# Reshaping a nanobody against a DUF2383 domain-containing protein

A glycine sits between methionines on one helix of the target, a DUF2383 domain-containing protein. Having no side chain, it leaves a dip in the surface.

Target sequence: MQDTELLQFVHETAEMGIEGLQNVVGQADDRLRESIHSQISEYENISRRSAQMLRSKGETPKEPALMARVSSEVMSTVQTLADPSSSKIAEMVIKGNQMGITKGLKHLHDYAGNDSQVRSLAEELLATEQSNVEQMKPFL

Starting nanobody: QVQLQESGGGLVQAGGSLRLSCVASGRIDDDDIRVWFRQAPGKERKFVAAIRNGSTSYAESVKGRFTISRDNAKNTVHLQMNSLKPEDTAVYYCHSSDLFYYEEYWGKGTQVTVSS

Co-folded model of the target and the binder:
Amino acid sequence: MQDTELLQFVHETAEMGIEGLQNVVGQADDRLRESIHSQISEYENISRRSAQMLRSKGETPKEPALMARVSSEVMSTVQTLADPSSSKIAEMVIKGNQMGITKGLKHLHDYAGNDSQVRSLAEELLATEQSNVEQMKPFL
Amino acid sequence: QVQLQESGGGLVQAGGSLRLSCVASGRIDDDDIRVWFRQAPGKERKFVAAIRNGSTSYAESVKGRFTISRDNAKNTVHLQMNSLKPEDTAVYYCHSSDLFYYEEYWGKGTQVTVSS
């Protein structure tokens, strides 16, 4: 796995994290909503930095294929849950974080490049996912 | 592993109706996004309708004619297609994805043919 492949994964994962959190934030209580907004800000930072690195390497950041097929045609079909508990929202967020962690670990394992900034950003995404799981646990 | 299976396709005259069904063979989270796509011969697969927790969205070309619905007890999603037109002729695919778009499932498709 080369530098730009890892960067595309990081960018796509951050973008999917933003979208997933935005899908659930509107019905969160004040404490949970504050935590979710903080997580969105973290993913937005990682998304911008991965996009900048991709452009510096002559690549265009890719939009996740599923989001391109669905989000451009779907108005707010992913409205907030009709009656979500904080426990249910936290469960959904943790499931998303765990999938990101698993894929992040595999991508870092398969990375054969030598750009320490690229590796460091992917490691930051992984650490962010892990921290976000810990932040959600009290809401379960 | 979730498997999706479409049914209800067939041949119908313009102005007619069909009801498509998509049954899931495994547990699908109630918060997952359920989508119908269609693909006409030689064309790209296009969005038709989506549903999640009662909220729906439709492609402009089908608004007012198609209705997506979900029956959680039967683990099934439906597409009621009314006032069918020849341009609705396509293979219709059922799709499911989670809110973070990490996992997705596709059916094998069902043919809908609308004759003039």

That glycine is target Gly96, and the nanobody's CDR3 loop covers it. Numbering is sequential along each chain, and all replacements are in the binder. Every structure and binding outcome here comes from computational prediction, not measurement.

## Phe100 to Ser

Engineered into the starting design, Phe100 to Ser loosens predicted binding. The original CDR3 ring rests against target Gly17, Gly20, Leu21, Val93 and Gly96. Serine probably cannot fill this glycine-lined hollow, though the mutant cannot be placed reliably.

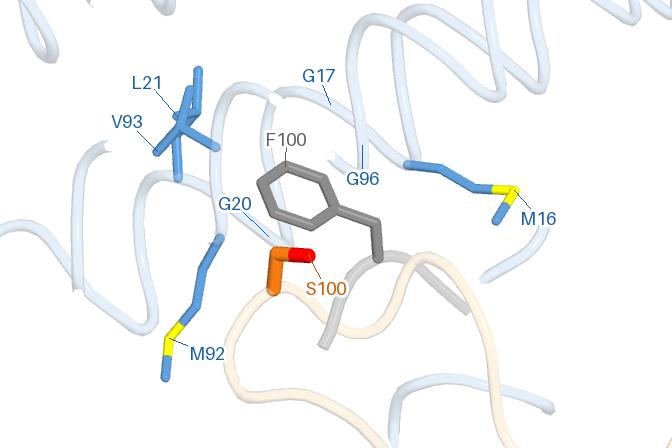
Phe100 to Ser near target Gly20, Leu21 and Gly96, with the old side chain gray, the new orange and target residues blue. Dashes in these pictures mark polar contacts in a single prediction; the text follows the consensus of the predictions, so the two can differ.

## Asp31 to Arg, Phe100 to Arg, Tyr101 to Ile

Carrying these replacements, the modelled complex appears less stable than the running best. Originally, CDR1's Asp31 meets target Met92, and CDR3's Tyr101 meets target Met16, Glu19, Leu66 and Met67. The new pose is uncertain, and putting a charge in the hollow is only one possible cause.

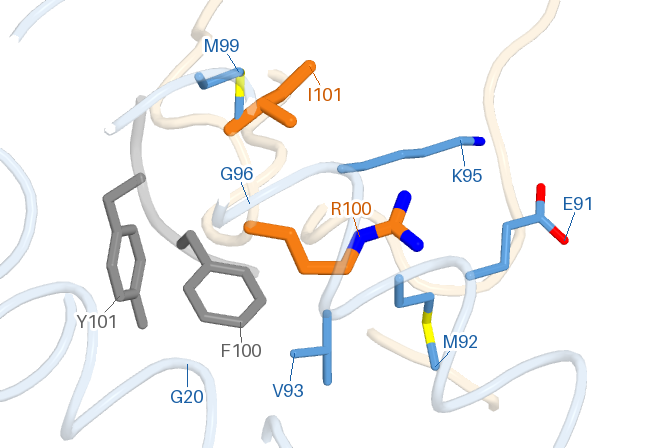
Phe100 to Arg and Tyr101 to Ile, overlaid on the earlier pose near target Gly20 and Gly96.

## Phe100 to Leu, Tyr101 to Ser

For this mutant, predicted affinity declines. No dependable pose emerges. Leucine is nonpolar but not flat, and serine is small, so losing both rings may leave too little surface against the helices.

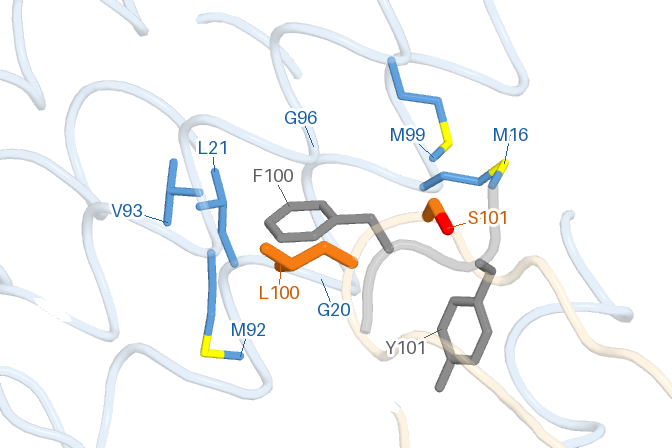
Phe100 to Leu and Tyr101 to Ser near target Met16, Gly20 and Gly96.

## Ser55 to Lys, Phe100 to Tyr

Together, these replacements weaken computed binding. CDR2's Ser55 has no consistent partner beforehand, and the mutant's placement is unresolved. Either the added charge or the ring's new hydroxyl could be responsible.

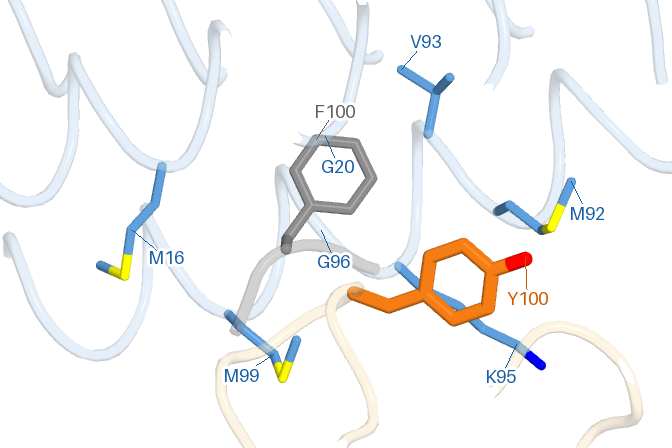
Phe100 to Tyr, overlaid on the earlier pose near target Gly20, Val93 and Gly96.

## Asp31 to Lys, Asn53 to Phe, Leu99 to Gln

With these replacements, the predicted complex looks less stable. Beforehand, CDR2's Asn53 has no lasting contact, while CDR3's Leu99 grazes target Gly20, Asn23, Val24 and Met92. Reversing binder Asp31's charge near target lysines may hurt, but no reliable pose confirms this.

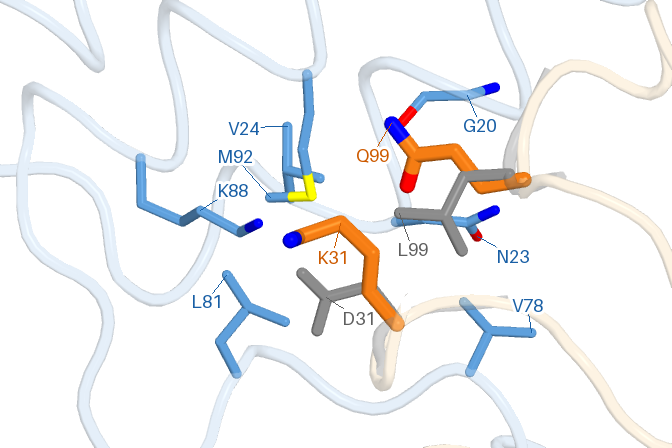
Asp31 to Lys and Leu99 to Gln, overlaid on the earlier pose near target Lys88 and Met92.

## Arg52 to Leu

For Arg52 to Leu, predicted affinity improves greatly. The CDR2 arginine hydrogen-bonds to target Gln79's backbone, whereas leucine nestles against target Val78, Leu81 and Met92, a greasy patch that probably prefers an uncharged partner. The pose shifts: binder Val35 reaches target Val74, and binder Ser55 hydrogen-bonds to target Thr77 and Thr80. This becomes the running best.

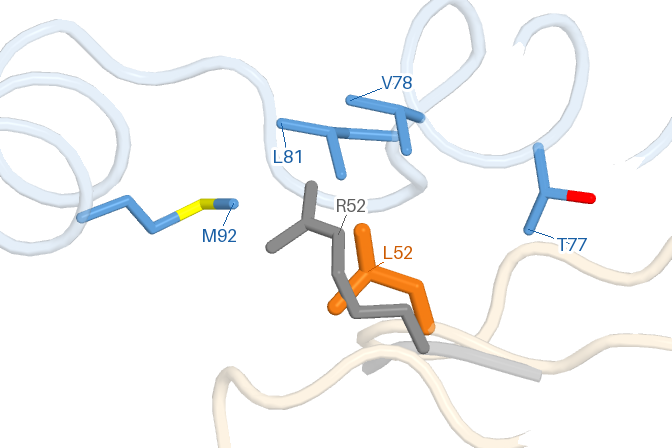
Arg52 to Leu near target Val78, Leu81 and Met92, with the old binder overlaid on the new pose.

## Tyr102 to Phe

Engineered into the running best, Tyr102 to Phe roughly preserves predicted binding. This CDR3 ring loses its hydrogen bond to target Glu129 and its contact with Gly96, but still meets target Thr13, Met16, Met99, Gly100 and Lys103. The ring seems to matter more than the hydroxyl. Tyrosine stays.

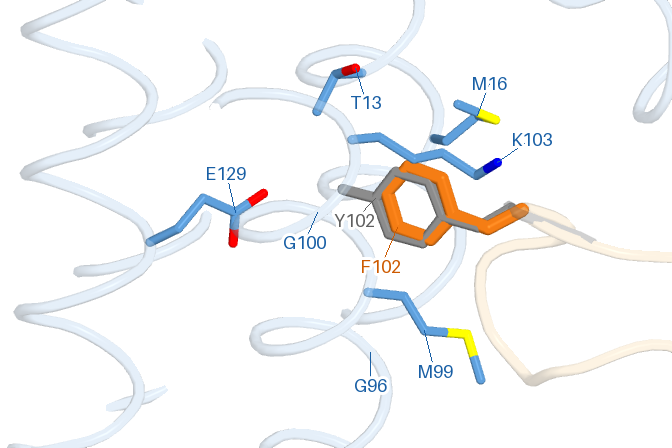
Tyr102 to Phe near target Met16, Met99 and Glu129.

## Asn53 to Phe, Glu103 to Tyr

Carrying this pair, the modelled complex appears more stable. Binder Phe53 presses on target Lys88 and Met92, which asparagine only brushes. In CDR3, Tyr103 trades a faint contact with target Lys103 for packing against target Lys95 and Met99, plus a hydrogen bond to Lys95. Either ring could help by burying more surface, and both carry forward.

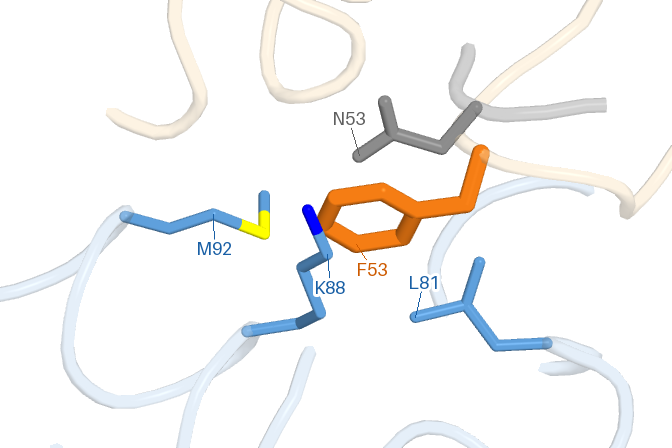
Asn53 to Phe near target Leu81, Lys88 and Met92.

## Ser55 to Ala, Ser57 to Ala, Ser97 to Ile

For this mutant, computed affinity improves. The CDR2 alanines give up hydrogen bonds to target Thr80 and Thr77 but stay against both. In CDR3, Ile97 reaches target Leu66, Val70 and Met75, where serine has no stable contact. Filling that nonpolar space is a plausible cause, though not isolated. All three carry forward.

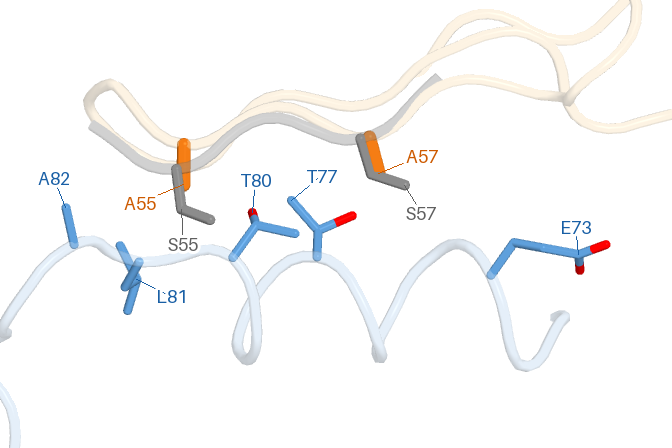
Ser55 to Ala and Ser57 to Ala near target Thr77, Thr80 and Leu81.

## Asp98 to Asn

Introduced into the running best, Asp98 to Asn sharply loosens predicted binding. Direct contacts explain little: the CDR3 aspartate skims target Met75, and asparagine skims target Leu66. However, binder Asp29, Asp31 and Asp32 all lose interactions with target Lys95, so the charge may help position the loops.

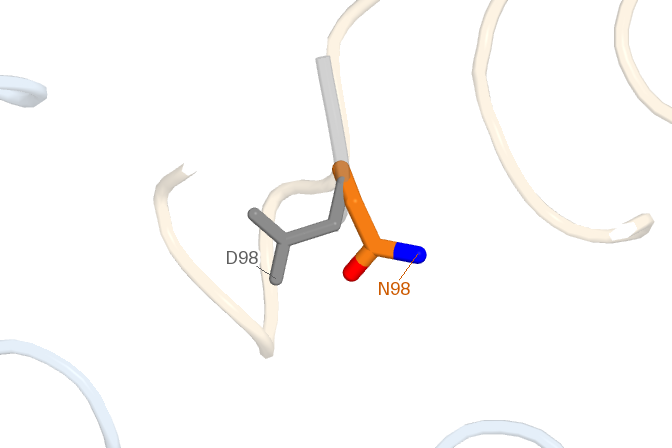
Asp98 to Asn, with no target residue close enough to draw.

## Phe53 to Asn

With Phe53 returned to Asn, the predicted complex appears more stable and becomes the running best. Packing on target Lys88 fades to a light touch, while binder Asp31 gains a salt bridge to that lysine. The ring may have obstructed this pairing, but the evidence is mixed: Asp31 also nears target Glu91's like charge, and binder Asp32 and Tyr103 lose polar links to target Lys95.

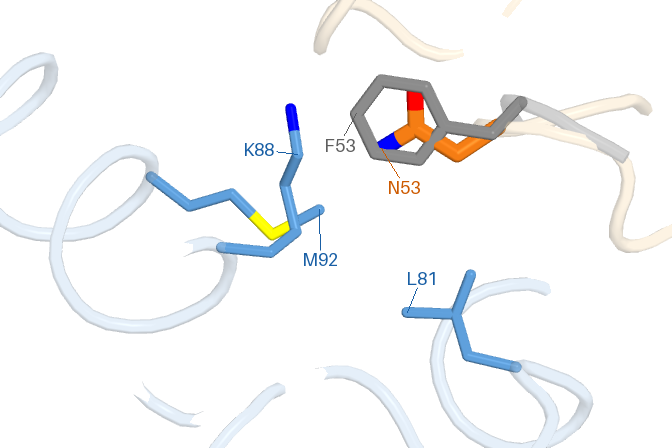
Phe53 to Asn near target Leu81, Lys88 and Met92.

## Val35 to Leu, Tyr102 to Phe, Glu104 to Arg

For this mutant, predicted affinity falls steeply. Binder Leu35 only grazes target Val74, and Phe102 loses a hydrogen bond to target Gly100's backbone. CDR3 position 104 switches its salt bridge from target Arg69 to Glu19, and the pose shifts. Since Phe102 alone is tolerated earlier, suspicion falls on the other two replacements.

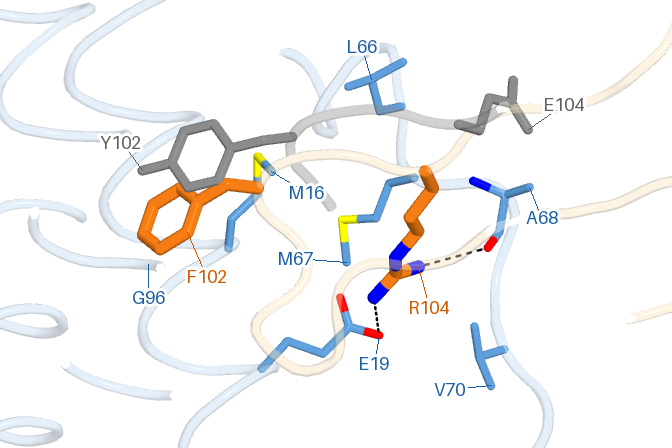
Tyr102 to Phe and Glu104 to Arg near target Met16, Glu19 and Leu66.

## Ala50 to Gly

Built into the running best, Ala50 to Gly leaves computed binding about the same. This CDR2 position loses most of its contact with target Thr77, but binder Ile33 now reaches that threonine, perhaps compensating. Alanine stays.

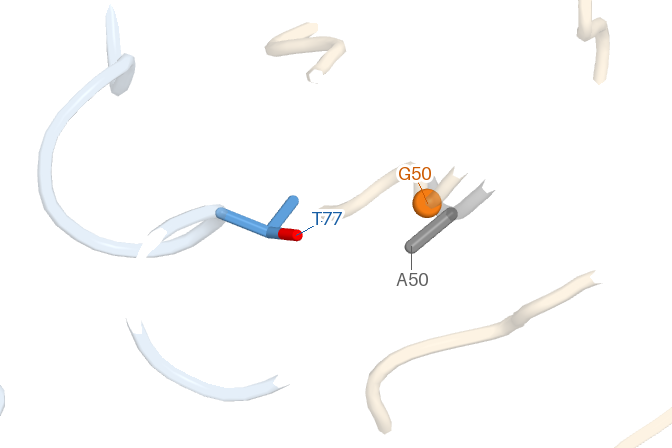
Ala50 to Gly beside target Thr77.

## Asp29 to Ser, Phe100 to Tyr, Tyr103 to Asp

Carrying these replacements, the modelled complex appears far less stable. Binder Ser29 loses the salt bridge to target Lys95, Tyr100 loses target Leu21, and Asp103 exchanges packing on target Met99 for a salt bridge to target Lys103. The new ion pair apparently cannot offset the combined losses.

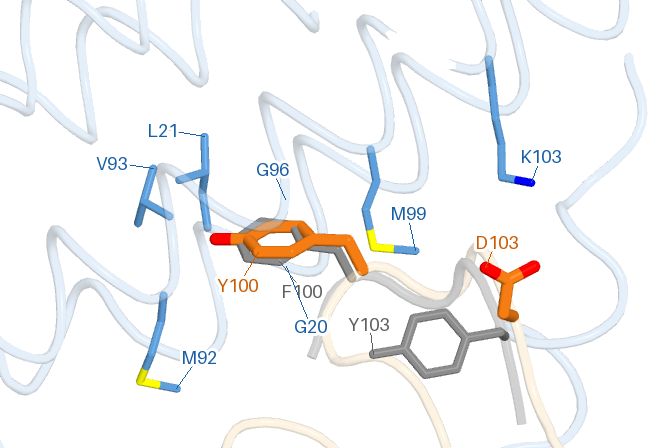
Phe100 to Tyr and Tyr103 to Asp near target Leu21, Met99 and Lys103.

## Tyr101 to Arg, Glu104 to Asn

For this pair, predicted affinity declines markedly. Binder Tyr101 lies against target Glu19, Leu66, Met67, Val70 and Met75 and hydrogen-bonds to Asn23; arginine leaves that largely nonpolar patch for target Gly96. Neutral Asn104 also forfeits the salt bridge to target Arg69. Both losses may contribute.

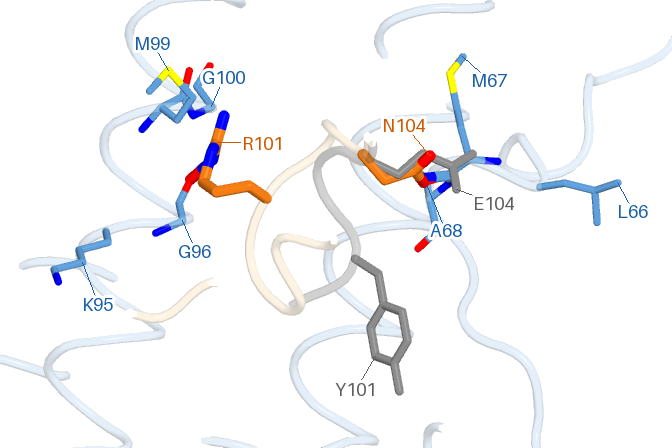
Tyr101 to Arg and Glu104 to Asn near target Leu66 and Gly96, with the old binder overlaid on the new pose.

## Leu52 to Ile

Engineered into the running best, Leu52 to Ile essentially preserves predicted binding. Isoleucine keeps target Val78 and swaps Leu81 for Thr77, suggesting that either branched hydrocarbon suits this patch. Leucine stays.

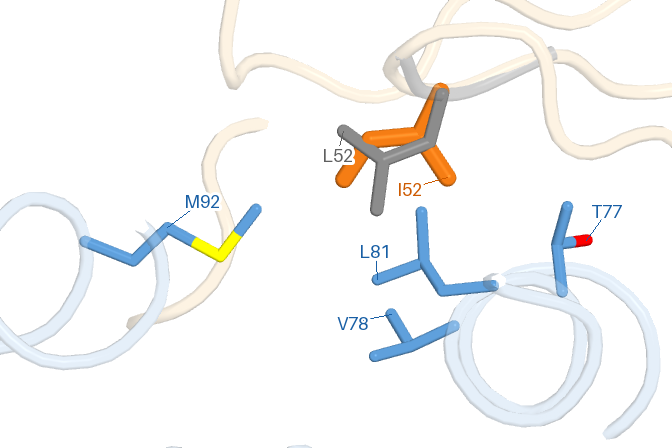
Leu52 to Ile near target Thr77, Val78 and Leu81.

## What this target wants

The best design combines Arg52 to Leu, Ser55 to Ala, Ser57 to Ala, Ser97 to Ile and Glu103 to Tyr. Its predicted binding is far better than the start's, and its interface is modelled with confidence.

Final sequence: QVQLQESGGGLVQAGGSLRLSCVASGRIDDDDIRVWFRQAPGKERKFVAAILNGATAYAESVKGRFTISRDNAKNTVHLQMNSLKPEDTAVYYCHSIDLFYYYEYWGKGTQVTVSS

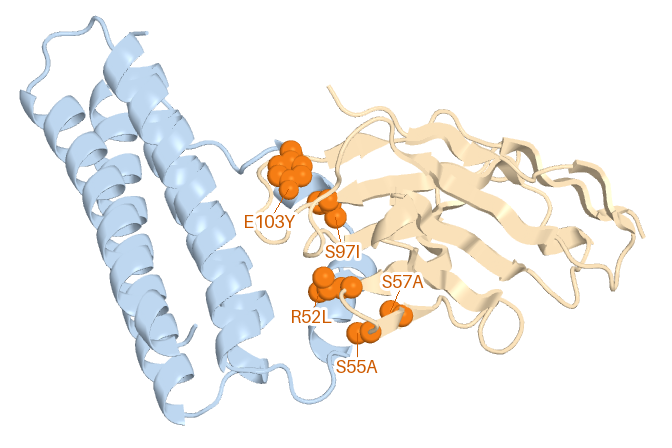
The final complex, with the target pale blue, the binder pale orange and changed side chains as orange spheres.

The predictions favor an aromatic CDR3: Phe100 over target Gly20 and Gly96, Tyr101 against target Leu66 and Met67, and Tyr or Phe at 102 beside target Met16. The clearest single gain comes from a branched nonpolar residue at binder position 52, facing target Val78. Binder Ile97, Tyr103 and the small Ala55 and Ala57 are favored too, though only tested in combinations.

Around this core, the models favor acidic binder residues: Asp29 and Asp31 near target Lys95, Glu104 facing target Arg69, and Asp98 despite its scant contact. They disfavor neutralizing Asp98, serine at 100 and phenylalanine at 53. Combinations that alter Phe100, remove the ring at 101 or strip these negative charges are also predicted to bind less well.